# Fitting a nanobody to a Lysobacter antitoxin

A tyrosine on one of the target's helices is the landmark of this site, offering a broad aromatic ring between a histidine and a tryptophan on the surrounding surface. The target is the antitoxin Xre/MbcA/ParS-like toxin-binding domain-containing protein from Lysobacter ruishenii, and the binder is a 114-residue nanobody. All structures and mutation effects here come from computational prediction, not measurement.

Target sequence: MDGADGTASEVAPGEVLAKAVGRAAAWLGLSDQELLQALELQAPSGELEAGSTAWHSALSLIHLAYRLEHLAGDQHGAQQWLRGSNVGLGRPPIERLVEPGGASALLDYTHTFYR

Starting nanobody: DVQLQESGGGLVQAGGSLRLSCAASGSIFMMIAIGWWRQAPGKEREFVARITTDETTQLADSVKGRFTISIDSAENTLALQMNRLKPEDTAVYYCFAILDRRYWGQGTQVTVSS

The predicted pose of the binder on its target:
């Protein structure tokens, strides 16, 4: 394959990505509405368009779930982190997550403060 | 963010079997896809097998019926069971995973003698 830059569009059809982000959101304990907000979508979609805002947000959210599982040790810890007070952010991470660019911002936060 | 380590390669007689393993630094069940590619000397890397997040498996036509791909959840490892090996299966086998991008292992050599 053409090196390490294989984009998700080349390896994950938008239908597969939609399923993957749904699985990650359920694991994180997100409501349907919280997921729609995080993806900046008005309604559920069974397929995410490559390159769209929802597509990029979905990749970030899946990556965030991956990191939180590692950092918090289990599902319960990840869910508590997302909804609990966070001194570094000044508010519960869930509040940032549901704002535009939230998944990417939280992902960056985990790399900055937790490695 | 993802580190992958293959093992299980080696030299085997035609008709024999090998089992490759790939250990991942984080949860395999968070991956969008995970699988195997191979590259024979002087040839382009080719797809062998993958499991996607919906647990659907896909195998290359050249290995269907001979290779089986599986995940061991308890060990957090990906496996490739290779049966009825042929000399044309000789290659470096790479584990790959998709999360935010594609990640590759360093590869493990499989050599099938005639």
């Amino acid at each position: 394959m053409d090196g390490a830059d294989g984009t998700a569009s080349e390896v994950a059809p938008g239908e597969v990505l939609a399923k993957a982000v749904g699985r990650a959101a359920a694991w994180l304990g997100l409501s349907d509405q919280e997921l729609l907000q995080a993806l900046e979508l008005q309604a559920p979609s069974g397929e995410l368009e490559a390159g769209s805002t929802a597509w990029h947000s979905a990749l970030s959210l899946i990556h965030l779930a991956y990191r939180l599982e590692h950092l918090a040790g289990d599902q319960h810890g990840a869910q508590q982190w997302l909804r609990g007070s966070n001194v570094g952010l000044g508010r519960p991470p869930i509040e940032r997550l549901v704002e535009p660019g939230g998944a990417s911002a939280l992902l960056d936060y985990t790399h900055t403060f937790y490695r | 963010d993802v580190q992958l380590q293959e093992s299980g390669g080696g030299l085997v007689q035609a008709g024999g079997s090998l089992r490759l393993s790939c250990a991942a630094s984080g949860s395999i069940f968070m991956m969008i896809a995970i699988g195997w590619w191979r590259q024979a000397p002087g040839k382009e890397r080719e797809f062998v097998a993958r499991i996607t997040t919906d647990e659907t498996t896909q195998l290359a036509d050249s290995v269907k019926g001979r290779f089986t791909i599986s995940i061991d959840s308890a060990e957090n490892t990906l496996a490739l069971q290779m049966n009825r090996l042929k000399p044309e299966d000789t290659a470096v086998y790479y584990c790959f995973a998709i999360l935010d991008r594609r990640y590759w292992g360093q590869g493990t050599q499989v050599t099938v003698s005639s």

Numbering runs sequentially along each chain, with no antibody scheme. At the start, binder V2, G26, M30, M31 and L99 surround target Y66. Binder D1, L99 and D100 meet target H63, while binder F29 and T53 reach target R23. Each round mutates the template, meaning the best design so far.

## Round 1: G26D, D100E

Think of G26D with D100E as a large predicted downgrade to binding. In the template, G26 in CDR1 makes a backbone hydrogen bond to target Y66, and D100 in CDR3 rests against target H63. The variant has no reliable placement, so its contacts cannot show which mutation is responsible.

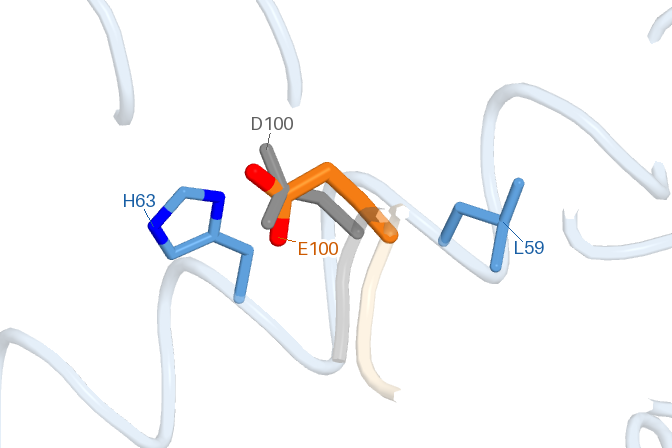
D100E, overlaid on the template's pose near target L59 and H63, with the old side chain gray, the new one orange and target residues blue. Only one of the repeated predictions is pictured each time, with dashes for its possible hydrogen bonds; the text goes by what most predictions agree on, which may be fewer bonds.

## Round 2: M30I, D100T

According to the prediction, the M30I/D100T variant binds far worse than the template. Binder M30 lies across target W27, A65 and Y66, and D100 touches target H63, but the variant finds no convincing pose. Isoleucine branches close to the backbone and may fit that surface poorly, though its effect is not isolated.

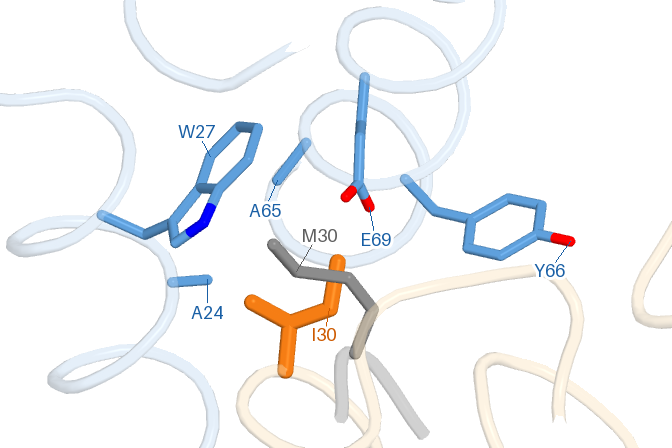
M30I beside target W27, A65 and Y66.

## Round 3: R101V, R102M

Entry note: the R101V/R102M variant is predicted to bind far less tightly than the template. In CDR3, R101 only grazes target A4, while R102 leans on target V11. Without them the docking becomes uncertain. Losing positive charge near the target's acidic N-terminal stretch is one possible cause.

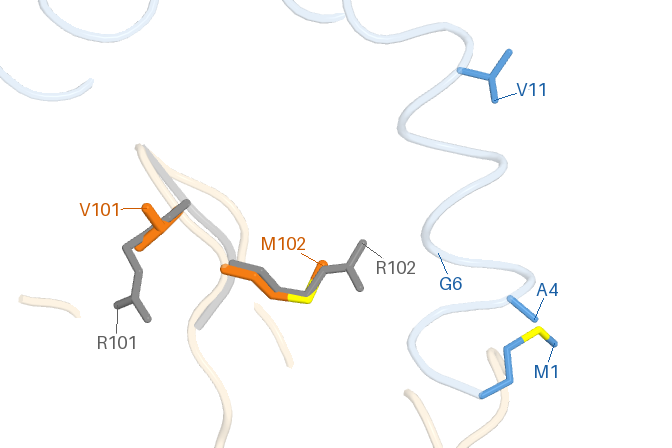
R101V and R102M near target M1, A4 and V11.

## Round 4: F29Y, M31A, I98L

Taken together, F29Y, M31A and I98L appear to strongly disfavor modelled binding. The original binder residues touch target R23, Y66 and V11, respectively, and no dependable pose emerges for their replacements. Alanine removes most of a side chain lying against target Y66, which may contribute.

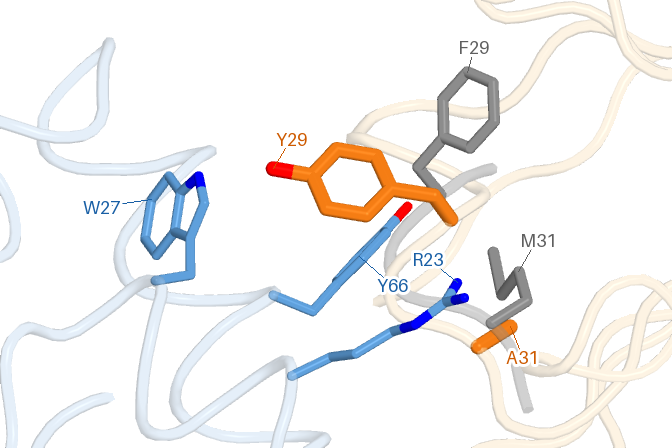
F29Y and M31A with target R23, W27 and Y66.

## Round 5: S27T, L99I

Think of S27T with L99I as a steep downgrade in computed binding. Binder S27 merely brushes target Y66 and E69, whereas L99 sits against target H63 and Y66. The variant cannot be placed with confidence. Isoleucine keeps leucine's volume, so shape may matter beside those rings, although S27T could also be at fault.

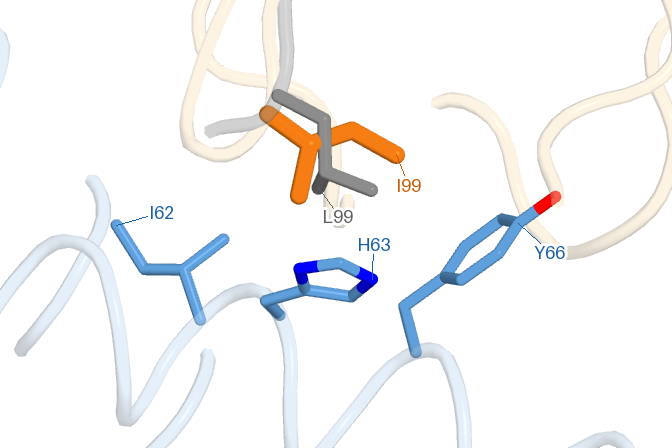
L99I next to target I62, H63 and Y66.

## Round 6: A33E, T53A

According to the prediction, the A33E/T53A variant binds far better, and it becomes the template. In CDR2, A53 keeps threonine's contact with target A20 and its backbone hydrogen bond to target R23, but lets go of target K19. In CDR1, E33 just reaches target V11, where alanine has no steady contact.

Elsewhere, binder M31 gains a backbone hydrogen bond to target R23, and binder D54 trades its salt bridge with target K19 for simple packing. A smaller residue at 53 may let the loops settle closer to the helix, but the credit belongs to the pair.

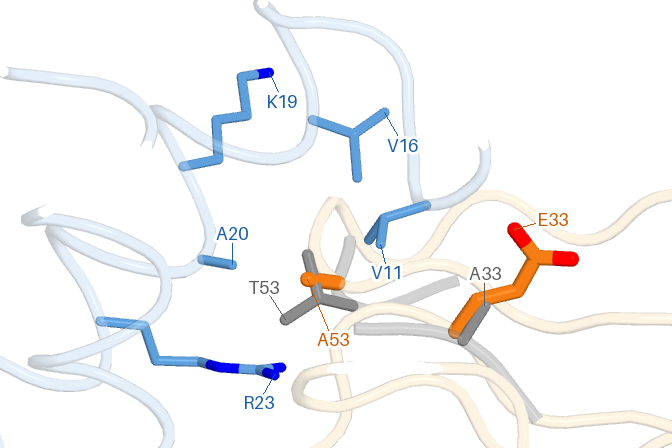
T53A and A33E with target V11, K19, A20 and R23.

## Round 7: S27H, I32L

Entry note: the S27H/I32L variant is expected to bind much less tightly than the template. Binder H27 now touches target W27 and makes a backbone hydrogen bond to target Y66, while residue 32 leaves target I62 for V16 and L17.

The pose shifts. Binder E55 gains a salt bridge to target R23, and D100 a hydrogen bond to target H63. However, binder D1 loses its polar links to target H63 and R67, and G26 its bond to target Y66. The new contacts apparently do not repay those losses.

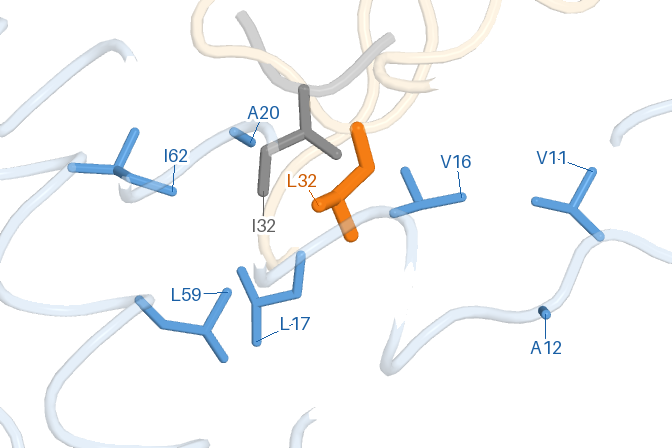
I32L among target V16, L17 and I62.

## Round 8: M30F, I98T, D100S

As a set, M30F, I98T and D100S appear to favor predicted binding, and all three enter the template. Binder F30 keeps methionine's contacts with target W27, A65 and Y66 and adds A24 and E69, plausibly because a flat ring fills this aromatic-lined patch more fully. Binder S100 stays against target H63 and adds a hydrogen bond to it. Position 98 has no steady contact before or after.

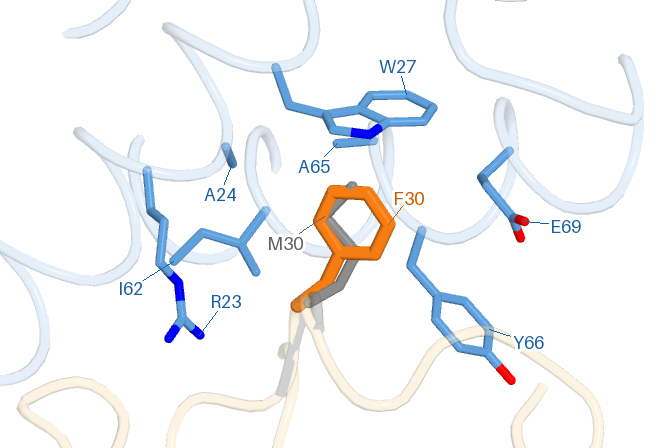
M30F among target A24, W27, A65, Y66 and E69.

## Round 9: F29W, S100T

Think of F29W with S100T as a predicted upgrade to binding, with both carried forward. Binder W29 keeps phenylalanine's packing against target R23 and W27 and the backbone bond to R23, perhaps covering more surface with its larger ring. Binder T100 retains the hydrogen bond to target H63 and, with its extra methyl group, also reaches target L59. Binder D1 picks up contact with target H111.

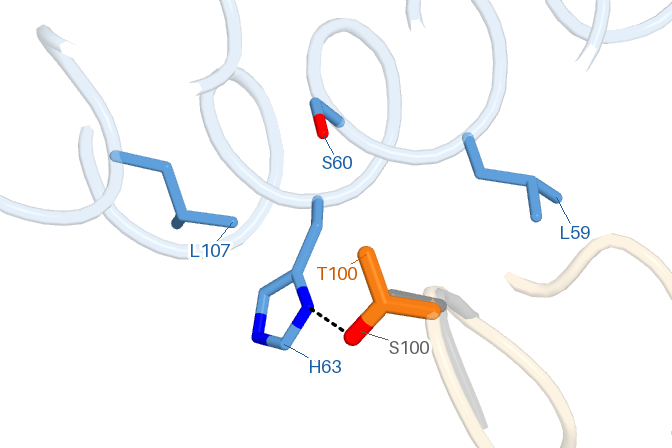
S100T near target L59, S60, H63 and L107.

## Round 10: G26Q, R50M

According to the prediction, the G26Q/R50M variant binds far worse than the template. Where glycine makes a backbone bond to target Y66, binder Q26 touches and hydrogen-bonds to both target Y66 and H70. Meanwhile, binder D1 loses its packing against target H63 and its hold on H111, which may outweigh those gains. Position 50 in CDR2 has no steady target contact either way, though an indirect effect remains possible.

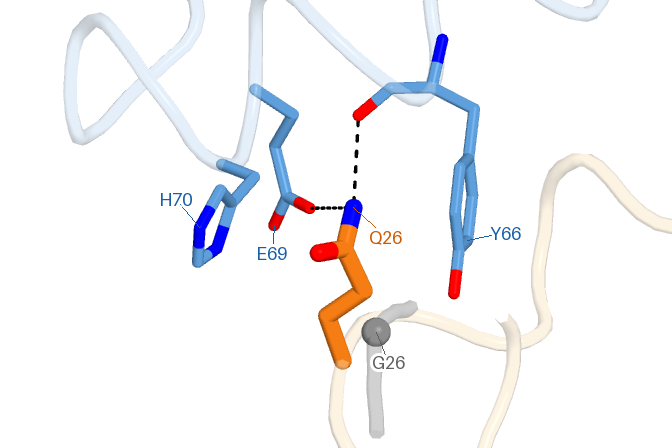
G26Q beside target Y66, E69 and H70.

## Round 11: S27A, E33D, L99R

Entry note: the S27A/E33D/L99R variant is computed to bind far less tightly than the template, and its pose is unresolved. Binder S27 and E33 make only glancing contacts. L99R is the likelier culprit, since it puts a long, charged side chain where leucine lies against target H63 and Y66.

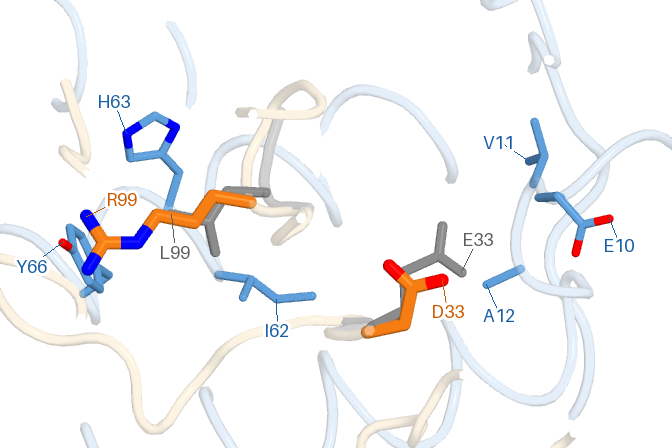
L99R and E33D, overlaid on the template's pose, with target E10, V11, H63 and Y66.

## Round 12: L99N, R102K

Taken as a pair, L99N and R102K appear to sharply disfavor modelled binding. No trustworthy pose remains. Asparagine offers target H63 and Y66 less nonpolar surface than leucine, and lysine may not reproduce the hydrogen bond from binder R102 to the backbone of target E10.

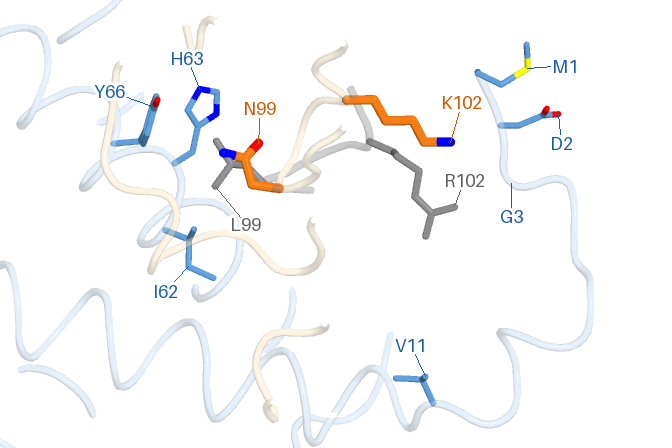
R102K and L99N with target V11, I62, H63 and Y66.

## Round 13: G26W, S27W, F30V

Think of G26W, S27W and F30V as a major downgrade to expected binding, leaving no clear docking position. Adjacent tryptophans may crowd the stretch of CDR1 that bonds to target Y66. Valine is also probably too short to span target W27, A65, Y66 and E69 as phenylalanine does.

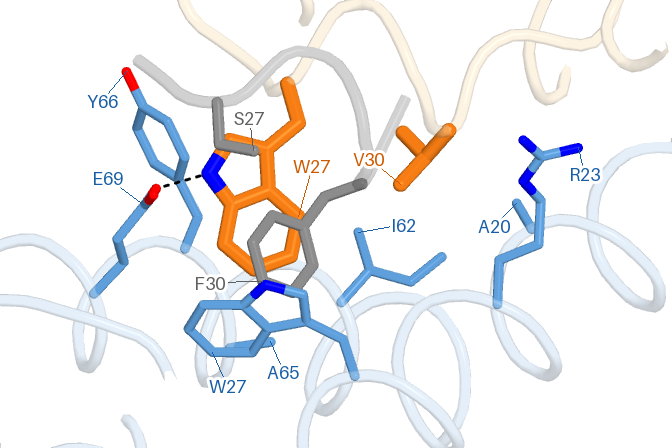
Binder F30V and S27W near target W27, A65, Y66 and E69.

## Round 14: F30L, D54S, L99F

According to the prediction, the F30L/D54S/L99F variant binds much worse than the template. Binder L30 touches target A24, W27 and A65 but gives up Y66 and E69. Binder F99 adds target I62 to leucine's contacts, and position 54 stays peripheral.

The nanobody shifts, gaining a backbone bond from S27 to target E69 and a salt bridge from E55 to target R23. As in round 10, binder D1 loses packing against target H63 and its links to H111, suggesting that these contacts are hard to replace.

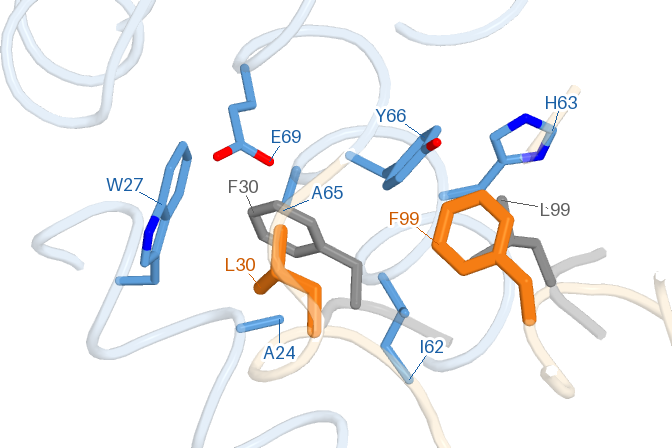
F30L and L99F with target W27, I62, H63 and Y66.

## Round 15: W29F, F30M, A53T

Entry note: the W29F/F30M/A53T variant, which restores three starting residues, is predicted to bind far less tightly than the template. Binder F29 only skims target R23, and M30 no longer reaches target E69. Binder T53 gains contact with target V16 and hydrogen bonds to R23, yet binder M31 loses its backbone bond to that arginine. This mirrors round 6 and hints that target R23 is better engaged from CDR1.

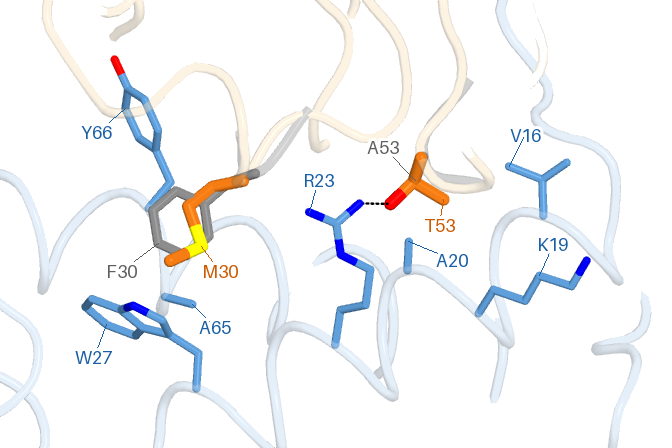
F30M and A53T with target V16, A20, R23, W27 and Y66.

## Round 16: F30I, R50L, L99V

In combination, F30I, R50L and L99V appear to heavily disfavor computed binding, and the variant has no settled pose. Binder R50 has no steady target contact, but F30 and L99 both press on target Y66. Smaller, beta-branched replacements probably leave that ring poorly covered.

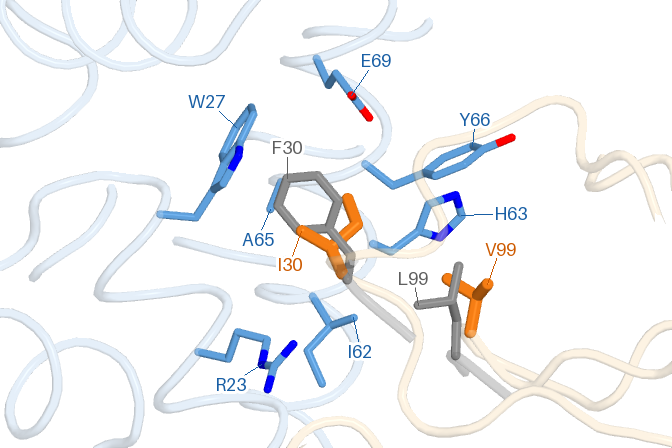
F30I and L99V around target W27, H63, A65 and Y66.

## The best design

The round 9 template is the best overall, carrying F29W, M30F, A33E, T53A, I98T and D100T. Its interface is confidently modelled, and its predicted binding is far better than the start's.

Final sequence: DVQLQESGGGLVQAGGSLRLSCAASGSIWFMIEIGWWRQAPGKEREFVARITADETTQLADSVKGRFTISIDSAENTLALQMNRLKPEDTAVYYCFATLTRRYWGQGTQVTVSS

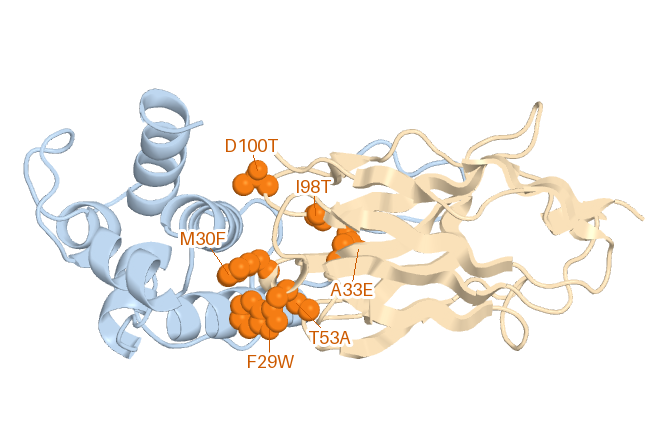
The final complex, with the target pale blue, the binder pale orange and side chains that differ from the start as orange spheres.

## What this target wants

The predictions favor nonpolar cover around target Y66, supplied by binder V2, F30, M31 and L99. In CDR1 they favor large aromatics, with F30 spanning target W27 to E69 and W29 lying against target R23 and W27. Position 100 suits a small hydroxyl side chain that bonds to target H63, with threonine also reaching L59. Its presence in the best design points to M30I as the likelier problem in round 2. A small alanine at 53, paired with E33, accompanies a backbone bond from binder M31 to target R23.

The modelled interface also favors keeping binder D1 against target H63, R67 and H111, glycine at 26, I32 against target L17 and I62, and R102 near the backbone of target E10. Changes to avoid include branched aliphatic residues at 30, larger residues at 26 and replacements for L99. All appear only in poorer variants, though always alongside other mutations, so each preference is an inference. New contacts do not improve predicted binding in any variant that also loosens the hold of binder D1.